# An antibody Fv against a transposase helix-turn-helix protein

A glutamate sits among the aromatic rings of one helix in the target, a bacterial transposase putative helix-turn-helix domain-containing protein. Every structure and binding outcome here comes from computation, not experiment.

Target sequence: MTKIRKAYRFQLKTNEEIESRLVRICGSARFVWNKCLAMNLDRLEKKQPIIWYNELAFWLTLWKRSVEYGFLKECPSQVLQQKLMDLDRAFRDGFDRNQPL

Starting Fv: VH: DVQLQESGPSLVKPSQTLSLTCSVTGDSITSDSWSWIRKFPGNRLEYMGFVFSTGFTAYNPSLKSRISITRDTSKNQYYLDLNSVTTEDTATYYCANSRGDYWGQGTLVTVSA VL: DIVLTQSPATLSVTPGNSVSLSCRASQSINESLHWYQQKSHESPRLLIKYASTRMSGIPSRFSGSGSGTDFTLSINSVETEDFGMYFCQQQMEEMYTFGGGTKLEIK

H: and L: mark the binder's heavy and light chains, and target residues have no prefix. Numbering is sequential along each chain, not by an antibody scheme.

The starting Fv is the first lead. Its CDR-H2 faces the helix bearing Asn54, Glu55, Phe58 and Trp59, while its light chain reaches Gln78, Gln81 and Met85.

## The aromatic helix and the glutamine patch

Step 1. Do H:Phe56 to His and L:Glu94 to Met compromise binding relative to the current lead?

Result: No, an improvement is predicted, and both carry forward. H:His56 keeps the old ring's contact with Trp59, though not Phe58. L:Met94 reaches Asn54, whereas glutamate had no steady partner. Nearby, H:Ser31 gains a backbone hydrogen bond to Trp52, and H:Ser33 loses its bond to Asn54. Neither replacement can be credited alone.

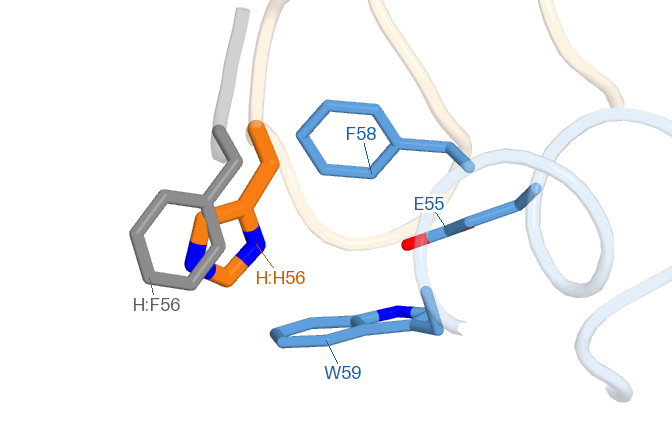
H:Phe56 to His, with the old side chain gray, the new one orange, and target residues Glu55, Phe58 and Trp59 blue. In every panel, a dashed line is a polar contact in that particular model; only those that persist from model to model count as bonds in the text.

Step 2. Is H:Phe52 to Ala likely to gain or lose affinity?

Result: It is predicted to lose affinity, so the lead stands. The phenyl ring lies against Asn54, Glu55 and Phe58, a surface that a methyl group probably cannot cover. The variant cannot be placed reliably on the target.

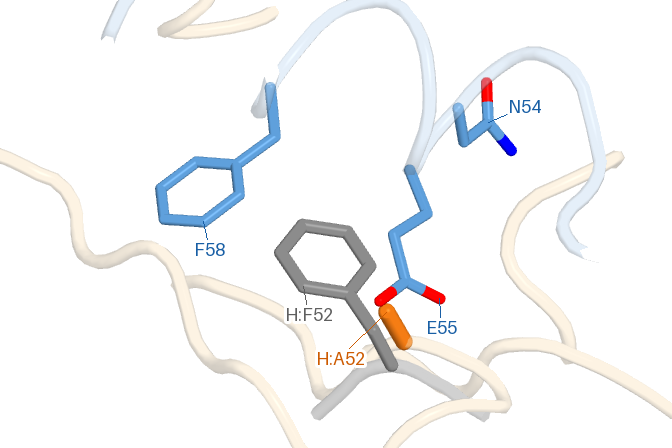
H:Phe52 to Ala, overlaid on the earlier pose beside Asn54, Glu55 and Phe58.

Step 3. H:Arg99 to Trp with L:Met92 to Glu would impair recognition. True?

Result: True, predicted recognition suffers badly, and both are dropped. H:Arg99 touches Arg92 despite their like charges, and L:Met92 rests against Gln78, Gln81 and Met85. The variant has no dependable pose. Burying a carboxylate or fitting a bulky indole could each be costly.

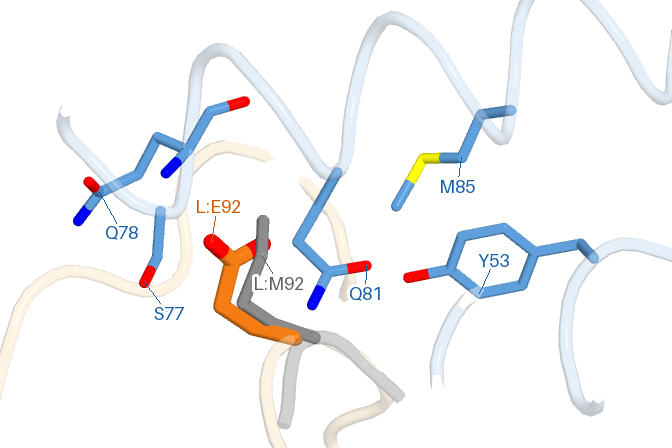
L:Met92 to Glu, overlaid on the earlier pose near Gln78, Gln81 and Met85.

Step 4. Do H:Phe52 to Asn and L:Ser32 to Gln compromise binding?

Result: Yes, severely in the prediction, and neither is kept. The ring spanning Asn54, Glu55 and Phe58 goes, and a longer side chain replaces the serine against Met85. The new contacts are uncertain, but step 2 suggests that losing the ring contributes.

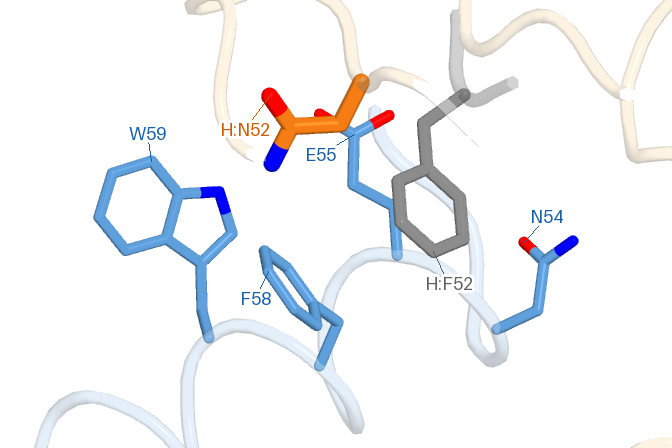
H:Phe52 to Asn, with Asn54, Glu55, Phe58 and Trp59.

Step 5. Are H:Ser53 to Gln, H:Arg99 to Lys and L:Met92 to Leu likely to raise or lower affinity?

Result: They are expected to raise it, and all three join the lead. H:Gln53 gives up serine's side-chain hydrogen bond to Glu55 but keeps the backbone one. Being longer, it also bonds to the backbone of Ile50 and Trp52 and touches Ile51. L:Leu92 leaves Met85, stays against Gln78 and Gln81, and bonds through its backbone to Tyr53 and Gln81. H:Lys99 no longer presses on Arg92, though the charges remain close. The added hydrogen bonds may explain the shared gain.

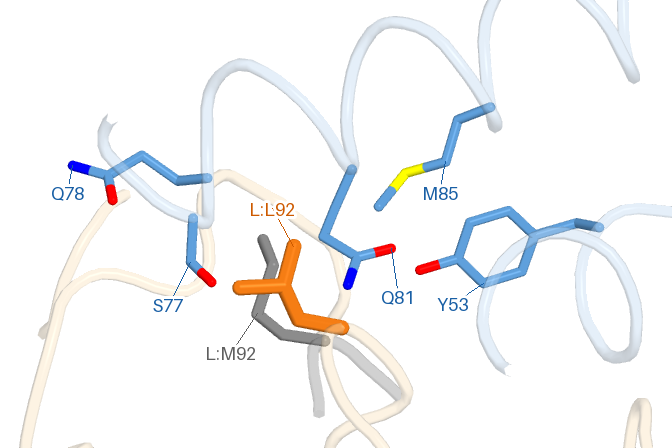
L:Met92 to Leu, with Tyr53, Gln78, Gln81 and Met85.

## Around Pro49 and the light-chain loops

Step 6. H:Ser31 to His would impair recognition. True?

Result: Not true; predicted recognition stays about steady, and the lead keeps serine. Serine grazes Pro49 and Trp52, while histidine settles against Pro49, a contact that apparently adds little.

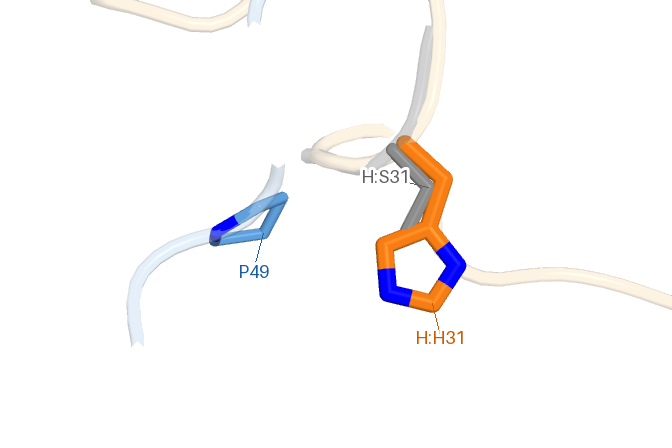
H:Ser31 to His beside Pro49.

Step 7. Do L:Ser28 to Thr and L:Glu93 to Asp compromise binding?

Result: No, modelled binding improves, and both are kept. Where serine only brushed Gln78, L:Thr28 leans on it and makes a backbone hydrogen bond. The shorter L:Asp93 loses glutamate's bond to Ser77 and just skims Gln81. L:Met94 gains contact with Ala57 and Phe58, while L:Gln91 loses its backbone bond to Tyr53. Closer packing may outweigh the lost bonds.

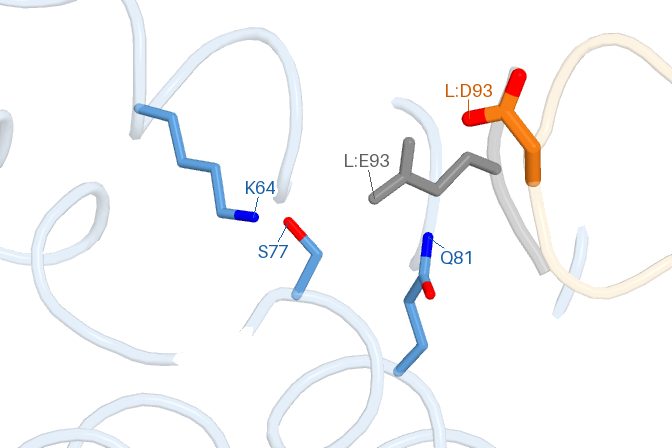
L:Glu93 to Asp, with Lys64, Ser77 and Gln81.

Step 8. Is L:Asn30 to Ile likely to gain or lose affinity?

Result: Likely neither; predicted affinity roughly holds, and asparagine stays. A hydrogen bond to Gln82 gives way to contact with Gln78, seemingly an even trade.

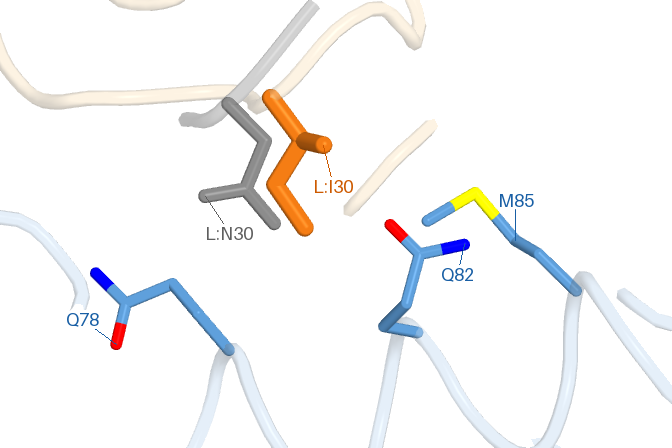
L:Asn30 to Ile, with Gln78, Gln82 and Met85.

Step 9. H:Thr30 to Ser, L:Asn30 to Ser and L:Tyr96 to Val would impair recognition. True?

Result: True, the predicted loss is large, and the lead is unchanged. H:Thr30 hardly reaches Pro49, L:Asn30 bonds to Gln82, and L:Tyr96 bonds to Asn54. No trustworthy pose emerges for the variant. Since the Gln82 bond seemed replaceable in step 8, losing the tyrosine is the main suspect, though it is not tested alone.

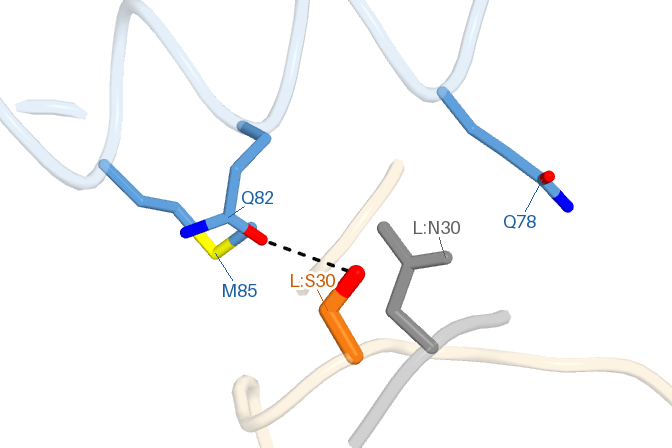
L:Asn30 to Ser, with Gln78, Gln82 and Met85.

## CDR-H2 and the CDR3 loops

Step 10. Do H:Gln53 to Trp and H:Thr54 to Asn compromise binding?

Result: Yes, computed binding falls sharply, and both are discarded. H:Gln53 bonds to the backbone of Ile50 and Trp52, while H:Thr54 touches Ile51 and holds Glu55 through both hydroxyl and backbone. The variant's placement is unresolved, but the replacements plausibly disrupt this polar network.

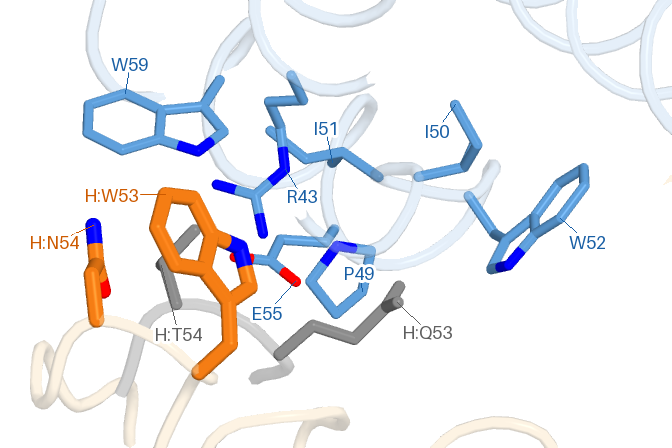
H:Gln53 to Trp and H:Thr54 to Asn, with Ile50, Ile51, Trp52 and Glu55.

Step 11. Are H:Gln53 to Ser and H:His56 to Thr likely to raise or lower affinity?

Result: They are predicted to lower it greatly, so neither stays. Serine only brushes Ile50 and Trp52, without glutamine's bonds. H:His56 lies against both Phe58 and Trp59 in the current lead, whereas threonine touches and bonds to Glu55. The pose shifts, and H:Thr54 loses its backbone bond to Glu55. Earlier leads carried H:Ser53, so the missing ring may well share responsibility.

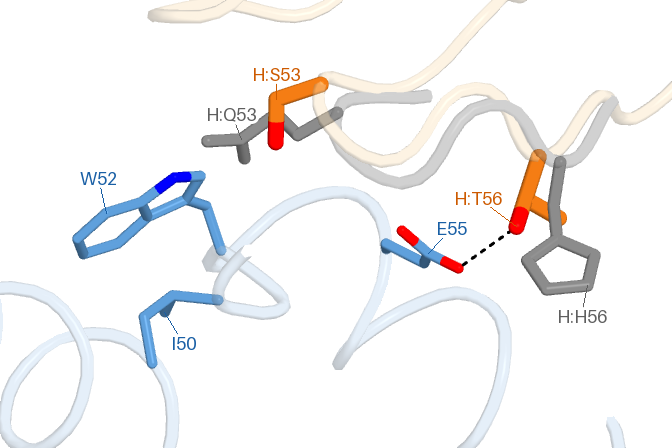
H:Gln53 to Ser and H:His56 to Thr near Ile50, Trp52 and Glu55, with the old binder overlaid on the new pose.

Step 12. H:Phe52 to Arg with H:Gln53 to Phe would impair recognition. True?

Result: True, modelled recognition is far poorer, and the lead stands. Arginine puts a charge where the ring covered Asn54, Glu55 and Phe58, and a phenyl side chain cannot reproduce glutamine's hydrogen bonds. Without a reliable pose, either remains a possible cause.

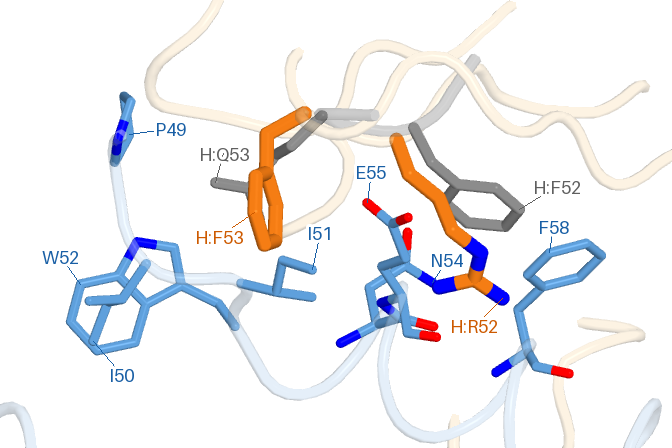
H:Phe52 to Arg and H:Gln53 to Phe, overlaid on the earlier pose near Ile50, Trp52, Glu55 and Phe58.

Step 13. Does L:Leu92 to Tyr compromise binding?

Result: Yes, a steep drop is predicted, and leucine stays. Leucine touches Gln81, and its backbone bonds to Tyr53 and Gln81. The variant finds no convincing fit. Since methionine also sits here in earlier leads, the rigid ring is probably too bulky.

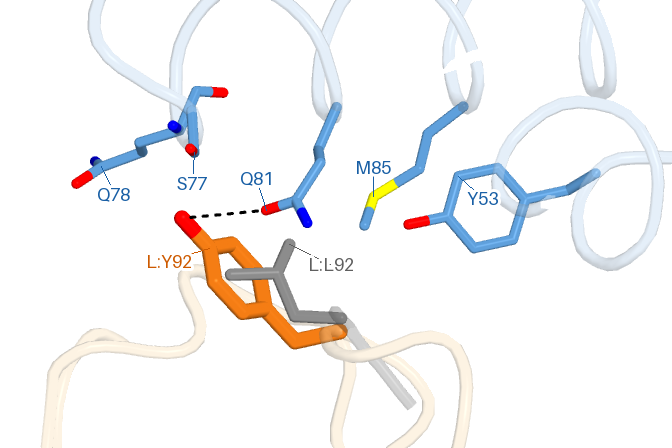
L:Leu92 to Tyr, with Tyr53, Gln78, Gln81 and Met85.

Step 14. Are H:Thr54 to Ile and H:Lys99 to Arg likely to raise or lower affinity?

Result: They are expected to lower it, and neither is adopted. Isoleucine keeps the backbone bond to Glu55 and meets Phe58 and Trp59, but has no hydroxyl to offer the carboxylate. Arginine adds contact with Trp52 while staying near Arg92. H:Gln53 trades its bond to Trp52 for one to Arg43, and H:His56 leaves Trp59. The lost hydroxyl is a plausible cause, though not isolated.

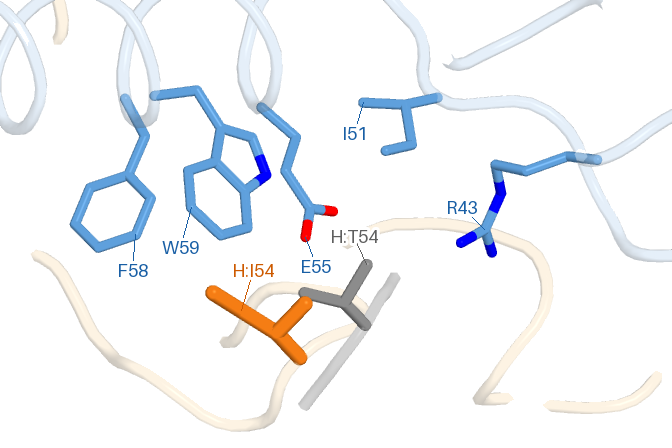
H:Thr54 to Ile, with Ile51, Glu55, Phe58 and Trp59.

## CDR-L2 and the loops facing the helices

Step 15. L:Met55 to Glu would impair recognition. True?

Result: Not true; recognition is predicted to improve, and L:Glu55 enters the lead. Neither side chain steadily touches the target, so the contacts do not explain the gain.

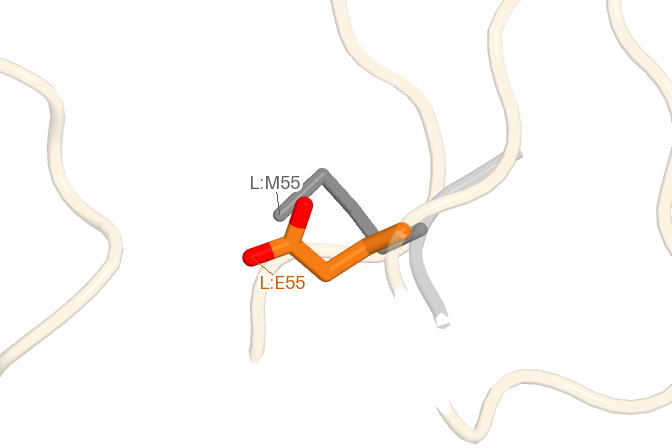
L:Met55 to Glu, with no target residue close enough to draw.

Step 16. Do H:Ser33 to Leu and H:Phe50 to Tyr compromise binding?

Result: Yes, heavily in the prediction, and both are dropped. H:Ser33 skims Asn54 and Glu55, and H:Phe50 rests on Asn54. Both replacements add bulk, so crowding is possible, although the variant's pose is too uncertain to show it.

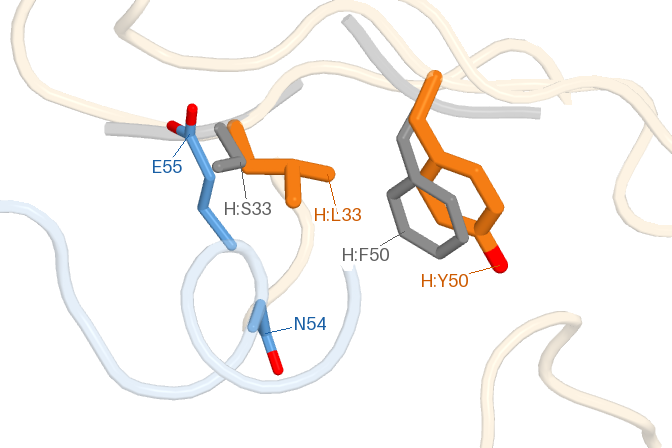
H:Ser33 to Leu and H:Phe50 to Tyr, with Asn54 and Glu55.

Step 17. Are L:Ser32 to Asn, L:Leu92 to Ile and L:Tyr96 to Glu likely to raise or lower affinity?

Result: Computed affinity is much lower, and none is kept. The original residues respectively touch Met85, cover Gln78 and Gln81, and bond to Asn54. With all three disturbed and no credible pose, the loss cannot be assigned.

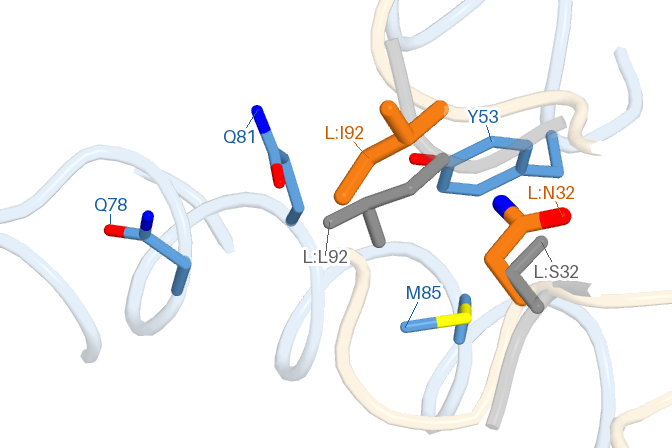
L:Leu92 to Ile and L:Ser32 to Asn, with Tyr53, Gln78, Gln81 and Met85.

Step 18. H:Thr54 to His with L:Asn30 to Gly would impair recognition. True?

Result: True, predicted recognition is greatly impaired, and the lead stands. The side chains that bond to Glu55 and Gln82 both go, and the new contacts cannot be established. Losing threonine's hydroxyl would fit steps 10 and 14, though glycine may also loosen CDR-L1.

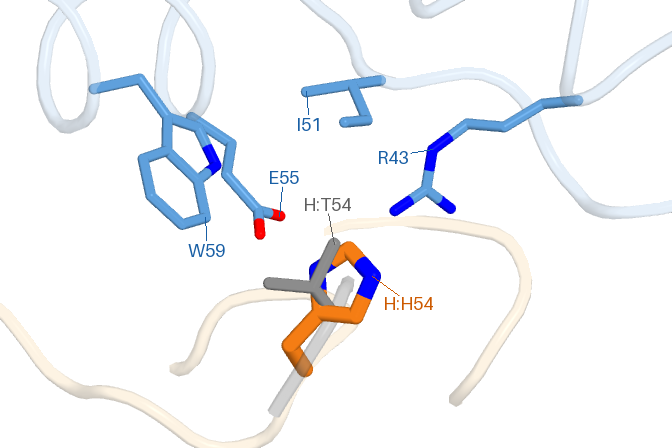
H:Thr54 to His, with Arg43, Ile51, Glu55 and Trp59.

## The whole interface

The best design is the lead from step 15, combining the replacements of steps 1, 5, 7 and 15. It is predicted to bind far better than the start, with moderate confidence in its modelled interface.

Final Fv: VH: DVQLQESGPSLVKPSQTLSLTCSVTGDSITSDSWSWIRKFPGNRLEYMGFVFQTGHTAYNPSLKSRISITRDTSKNQYYLDLNSVTTEDTATYYCANSKGDYWGQGTLVTVSA VL: DIVLTQSPATLSVTPGNSVSLSCRASQTINESLHWYQQKSHESPRLLIKYASTRESGIPSRFSGSGSGTDFTLSINSVETEDFGMYFCQQQLDMMYTFGGGTKLEIK

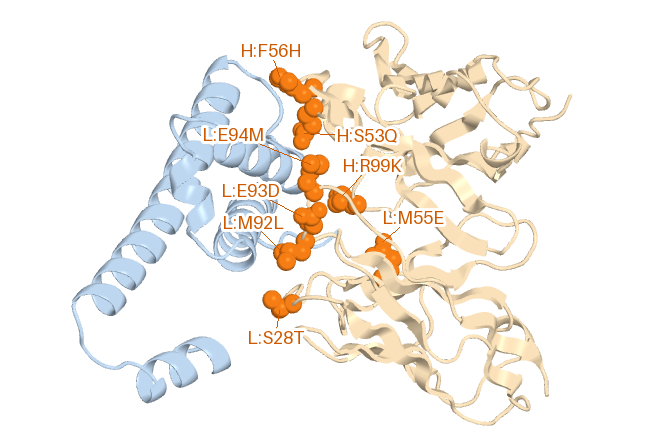
The final complex, with the target pale blue, the binder pale orange, and side chains that differ from the start as orange spheres.

Along the aromatic helix, the predictions favor rings: H:Phe52 across Asn54, Glu55 and Phe58, and probably H:His56 against Phe58 and Trp59. Between them they favor hydrogen-bonding side chains, with H:Gln53 reaching the target's loop backbone and H:Thr54 offering a hydroxyl to Glu55. In the light chain they favor aliphatic L:Leu92 against Gln78 and Gln81, nonpolar L:Met94 by Ala57 and Phe58, L:Thr28 on Gln78 and L:Tyr96 bonded to Asn54. L:Glu55 is also preferred, for no evident contact reason.

The clearest things to avoid are stripping the ring from H:Phe52 and putting a bulky one in place of L:Leu92. Combined replacements argue more tentatively against aromatics in place of H:Gln53, removing H:Thr54 or L:Tyr96, and enlarging H:Ser33 or L:Ser32. H:Ser31 and L:Asn30 each tolerate the replacement tried alone there, with little predicted change.